The target is a DUF2750 domain-containing protein from Micromonospora, possibly a single domain of it. Its site combines a helical surface bearing aromatic side chains with neighbouring strands and loops, and the binder is a 64-residue minibinder.

Target sequence: MTVSAAHSAAFRSEAPAAGRVWTLLENDGSYIAPHKPDGSRAMPFWSLRSRAQRVVEQVPAYNGLEIVSMPFDQWLRDFVPWLAEQGVLIGVNWSGERATGYDVSPQDMLGWFTGLEGSSSPTAAID

Starting binder sequence: MRKFTKEDLEEARRRFPEIKIEQLADTDDVEGLFKVEFEGKTFFKTREGLKNFIEDYARKKAKQ

All structures and effects on binding here are a prediction model's estimates, presumably reasonable but never measured.

At the start, the binder's third strand makes backbone hydrogen bonds from Thr42, Phe44 and Thr46 to target Arg41, Tyr31 and Gly29, respectively, while its Lys45 pairs with target Asp28. Binder Leu24, Leu33 and Lys35 gather around target Trp82. Each step makes substitutions in the template, the best binder so far, and is compared with it.

The first step, F44W, leaves predicted affinity about the same. Tryptophan keeps the backbone bond to target Tyr31 and, like phenylalanine, rests against target Ala33, Arg41, Met43, Trp82 and Val88. The larger ring finds no new partner, and the template keeps Phe44.

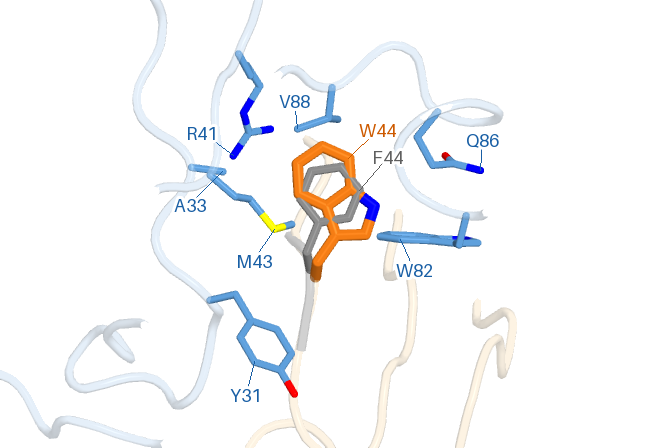
F44W among target Tyr31, Met43 and Trp82, with the old side chain gray, the new one orange and target residues blue. Throughout, dashed lines are the polar contacts of just the one model drawn; a bond that most other predictions lack is treated as absent in the text.

E39Q with F44Y also performs on a par with the template in silico. Binder loop position 39 has no lasting contact with the target in either form. Tyr44 trades target Ala33 for Gln86 and keeps the other partners, suggesting that this spot accepts various aromatic rings. Neither substitution is kept.

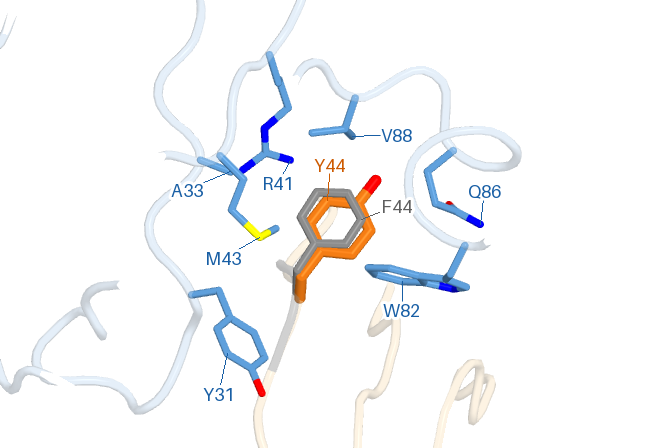
F44Y with target Ala33, Trp82 and Gln86.

Together, A25M and L33W are predicted to boost binding. On the binder's second strand, Trp33 retains leucine's contacts with target Tyr31, Phe79 and Trp82, extends to Met70 and Gln74, and hydrogen-bonds to Tyr31. Binder Met25 only grazes target Asp78, so the indole is the likelier contributor, though this step cannot separate them. Binder Gly32 loses its bond to target Tyr31, and binder Phe44 exchanges target Ala33 and Arg41 for Gln86. Both substitutions enter the template.

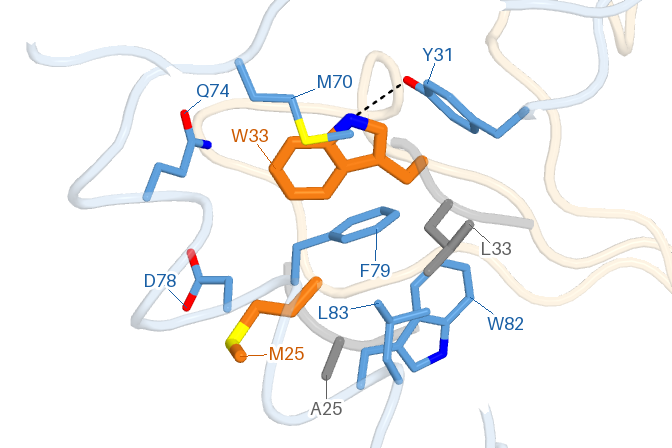
L33W and A25M with target Tyr31, Met70, Gln74 and Asp78.

Predicted affinity is far lower with E22P and K45M. Binder Lys45 normally forms a salt bridge with target Asp28 and hydrogen-bonds to its backbone and to Ser30, a role methionine cannot fill. Binder Glu22 only brushes target Trp82, but proline could disturb the first strand. The variant cannot be placed reliably on the target, and either change may be responsible.

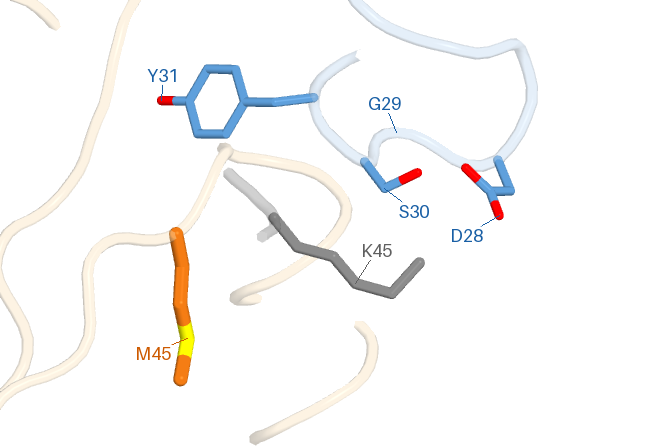
K45M beside target Asp28 and Ser30.

L24I plus T46P underperforms badly in silico. In the template, Leu24 leans on target Trp82, while Thr46 lies against target Leu25 and Tyr31. The variant's position is uncertain, but proline lacks an amide hydrogen and restricts the backbone, so it may break the pairing with target Gly29.

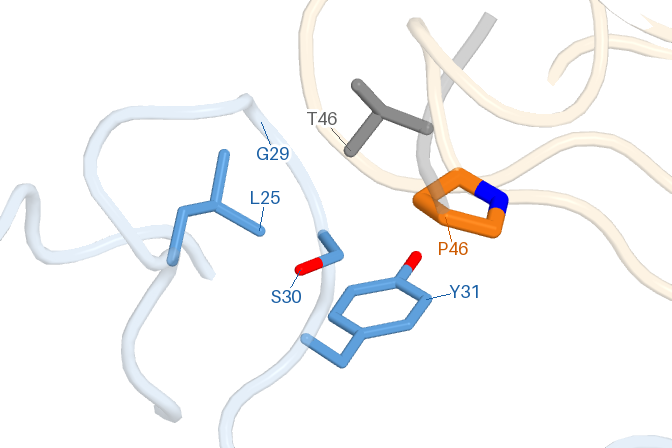
T46P near target Leu25, Gly29 and Tyr31.

The next step repeats F44W, which now outperforms the template in silico and is carried forward. Trp44 holds all of phenylalanine's contacts, adds packing against target Tyr31, Ala33 and Arg41, and hydrogen-bonds to Gln86, plausibly through its indole NH. The same substitution was neutral before the binder had Met25 and Trp33, so a side chain's value can depend on the rest of the interface.

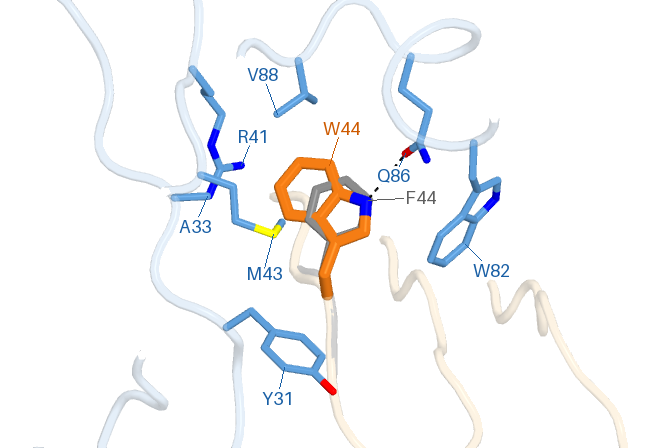
F44W with target Ala33, Arg41 and Gln86.

Combining E22H and K35D is predicted to diminish binding sharply. The template's Glu22 now hydrogen-bonds to target Trp82, and its Lys35 lies along target Trp82 and Gln86. No dependable complex emerges for the variant. Histidine may forfeit the bond, while aspartate lacks lysine's long hydrocarbon stem and adds negative charge near an already acidic helix.

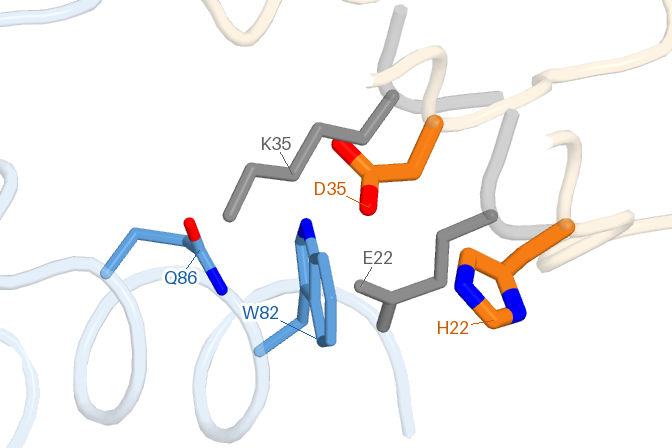
K35D and E22H beside target Trp82 and Gln86.

W44Q gives much lower predicted affinity and no trustworthy binding geometry. Glutamine can form hydrogen bonds, but offers no broad ring to cover target Met43, Trp82 and Val88. Since phenylalanine, tyrosine and tryptophan are all accommodated here, aromatic packing appears to be the main requirement.

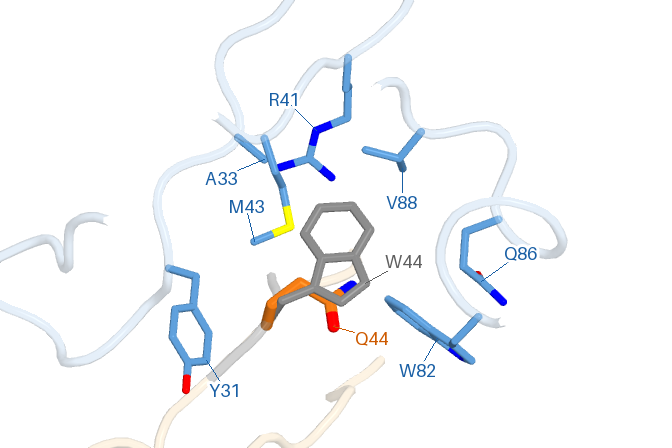
W44Q among target Met43, Trp82 and Val88.

T46K falls far below the template in silico, leaving the binder's placement unresolved. Threonine is compact and branched at its beta carbon, which suits a strand. A long, charged lysine probably fits poorly against target Leu25 and Tyr31.

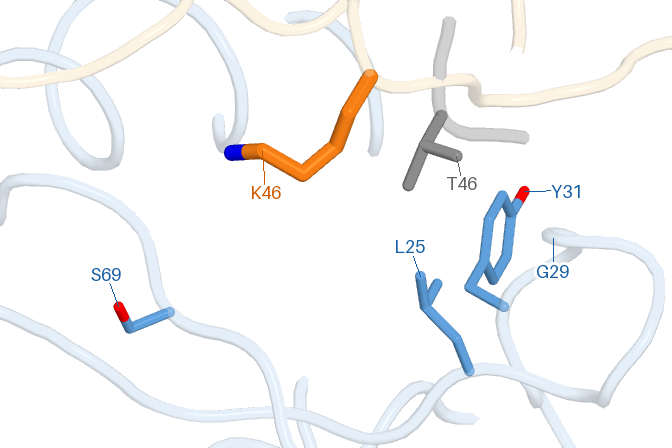
T46K with target Leu25, Tyr31 and Ser69.

With K45S alone, predicted binding drops steeply, and no clear bound arrangement is found. Serine is polar but short and uncharged, so it cannot reproduce the salt bridge to target Asp28. Lysine's reach and charge both seem relevant to holding this target loop.

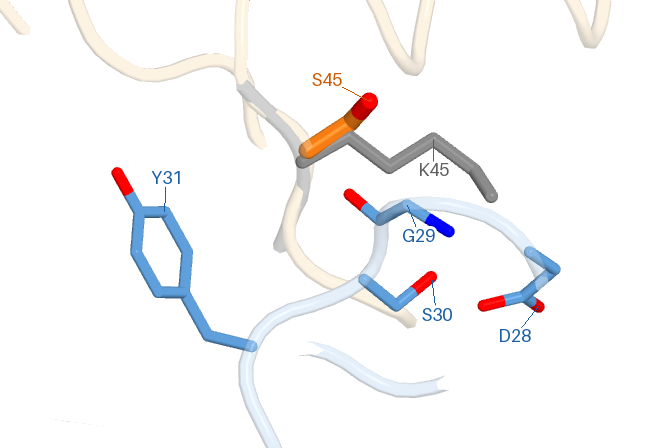
K45S laid onto the template's pose, beside target Asp28 and Ser30.

L24I by itself underperforms in silico, though less severely than it did alongside T46P. In this template, loop residue Leu24 touches target Asp78, Phe79 and Trp82, whereas isoleucine reaches only Trp82. The two are equally large, which points to shape as the difference.

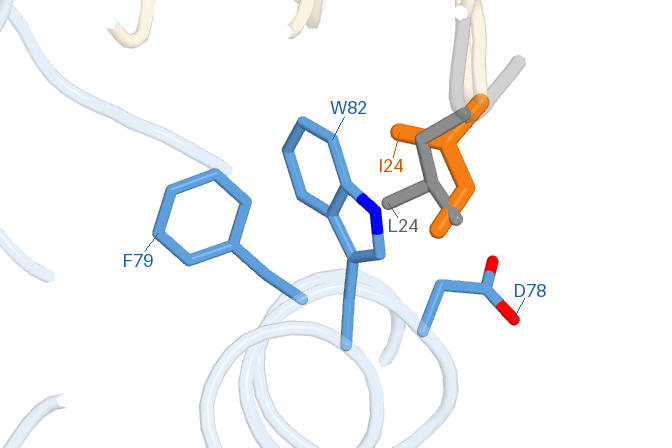
L24I with target Asp78, Phe79 and Trp82.

F34P is predicted to diminish binding greatly. Binder Phe34 has only a glancing contact with target Trp82, which hardly explains why the variant has no reliable docked position. More likely, proline disrupts the second strand, which presents the binder's Trp33 and Lys35.

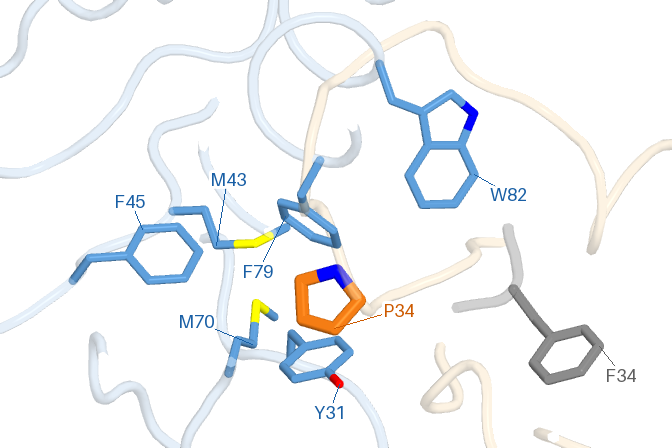
F34P laid onto the template's pose, near target Tyr31, Phe79 and Trp82.

Predicted affinity is also far lower for T46M, whose binding mode is uncertain. A hydrophobic side chain is evidently not enough beside target Leu25 and Tyr31. The results with proline, lysine and methionine are all consistent with a need for a small, strand-friendly residue that preserves the backbone bond to target Gly29.

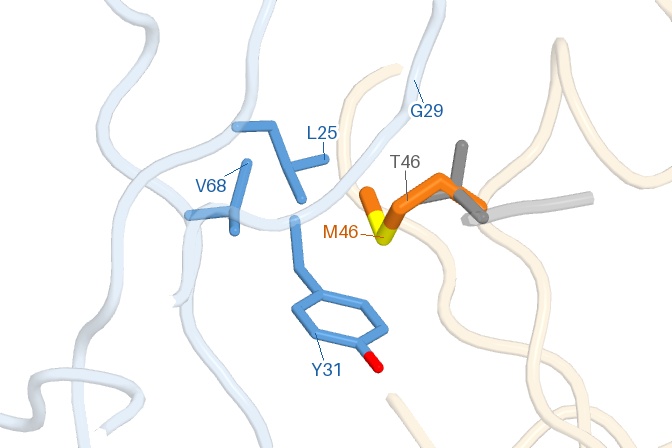
T46M with target Leu25, Tyr31 and Val68.

L24A makes little difference to predicted binding, and Leu24 stays. Like isoleucine, alanine touches only target Trp82, so losing Asp78 and Phe79 cannot alone explain the L24I result. Here binder Trp33 picks up target Asp78, while binder Glu22 loses its bond to Trp82. Perhaps the loop adjusts to a small residue more easily than to a beta-branched one.

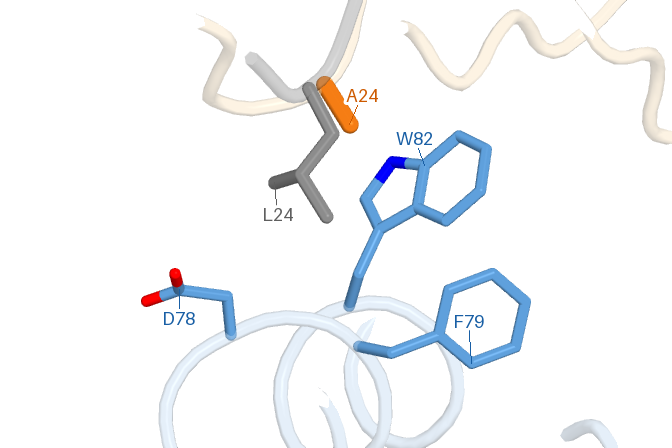
L24A with target Asp78, Phe79 and Trp82.

D26N with F43K yields higher predicted affinity, and both join the template. Binder Phe43 merely rested on target Ser30. Lys43 keeps that contact and adds salt bridges to target Glu26 and Asp28, giving this acidic patch a second positive partner. Binder position 26 makes no steady contact before or after, so lysine is the probable source of the gain, although it is not tested alone.

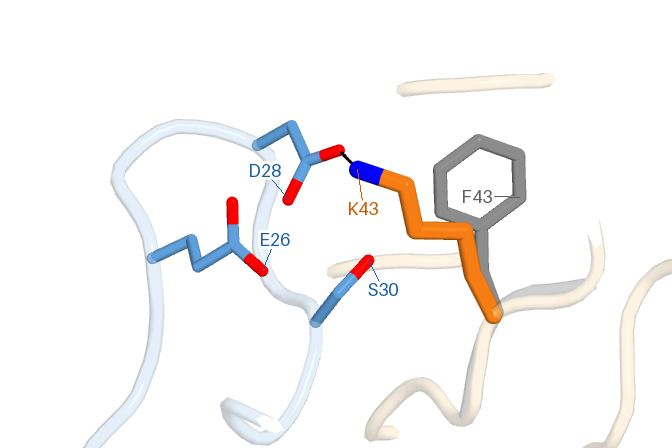
F43K beside target Glu26, Asp28 and Ser30.

The pair W33V and K43L underperforms in silico. Val33 still meets target Tyr31, Phe79 and Trp82, but gives up Met70, Gln74 and the hydrogen bond to Tyr31. Uncharged Leu43 loses both salt bridges. Among other shifts, the hydrogen bond to target Gln86 passes from binder Trp44 to Lys35. Either substitution, or both, could account for the decline.

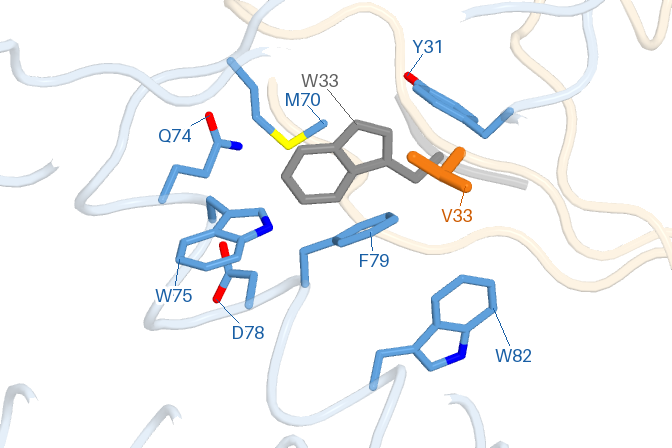
W33V with target Tyr31, Met70 and Gln74.

K45V and G49L together are predicted to diminish binding heavily, with no settled placement on the target. Valine cannot supply lysine's bonds to target Asp28 and Ser30. Binder Gly49, in the second helix, just skims target Asp28 and Gly29, so leucine there might also crowd that loop.

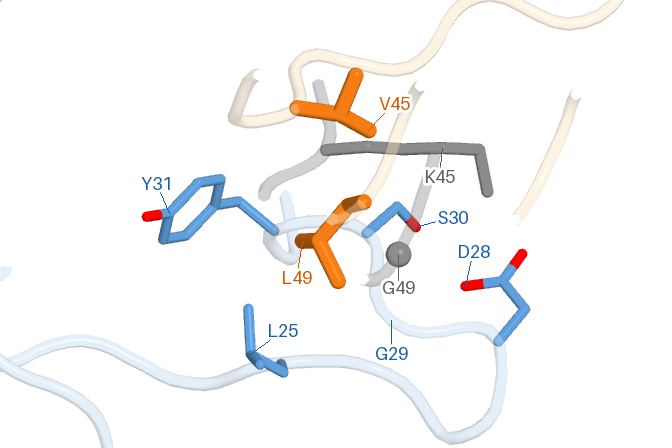
K45V and G49L near target Asp28, Gly29 and Ser30.

For W33V with K45N, predicted affinity is far lower. Val33 again covers less of the target than tryptophan. Asn45 still touches target Ser30 but loses lysine's salt bridge and hydrogen bonds, and binder Lys43 lets go of target Glu26. A new hydrogen bond from binder Lys35 to target Gln86 apparently cannot compensate.

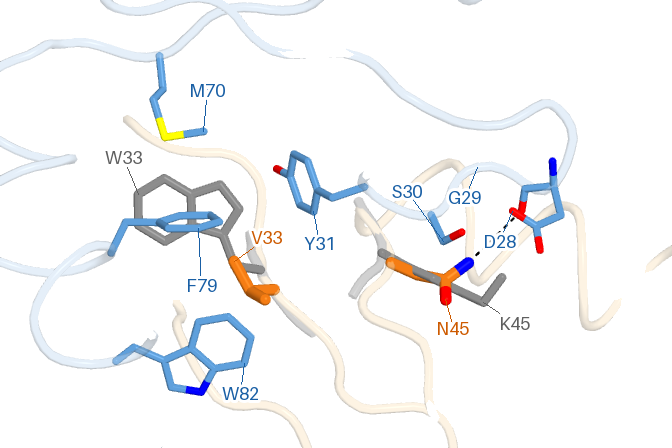
W33V and K45N with target Asp28, Ser30, Tyr31 and Phe79.

The best design overall carries A25M, D26N, L33W, F43K and F44W. It far outperforms the starting binder in silico, and its interface is predicted with confidence.

Final binder sequence: MRKFTKEDLEEARRRFPEIKIEQLMNTDDVEGWFKVEFEGKTKWKTREGLKNFIEDYARKKAKQ

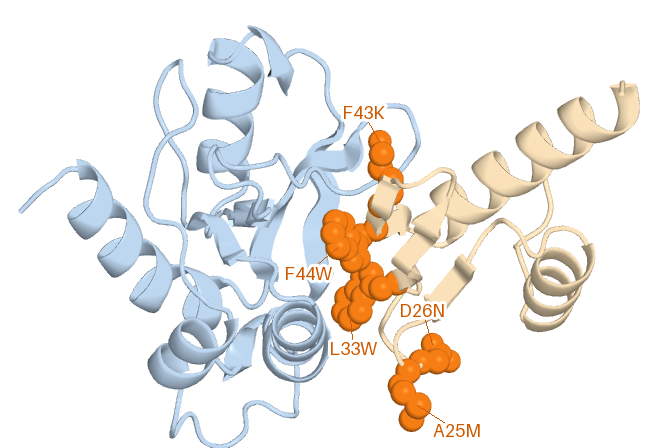
The final complex, with the target pale blue, the binder pale orange and side chains that differ from the start as orange spheres.

Against this target, the predictions favor a binder strand whose backbone pairs with target Gly29 and Tyr31. Along it, binder positions 43 and 45 do best as lysines facing the acidic patch of target Glu26 and Asp28. Position 44 needs an aromatic ring, preferably tryptophan once Met25 and Trp33 are present, and position 46 suits a compact threonine. On the binder's second strand, tryptophan is favored at 33 to span target Tyr31, Met70, Gln74, Phe79 and Trp82, with a long lysine at 35 against target Trp82 and Gln86. Binder position 24 accepts leucine or alanine better than isoleucine.

The predictions argue against replacing binder Lys45 with a neutral residue, removing the ring at 44, lengthening the side chain at 46, or putting proline in the interface strands, even where the original side chain hardly meets the target.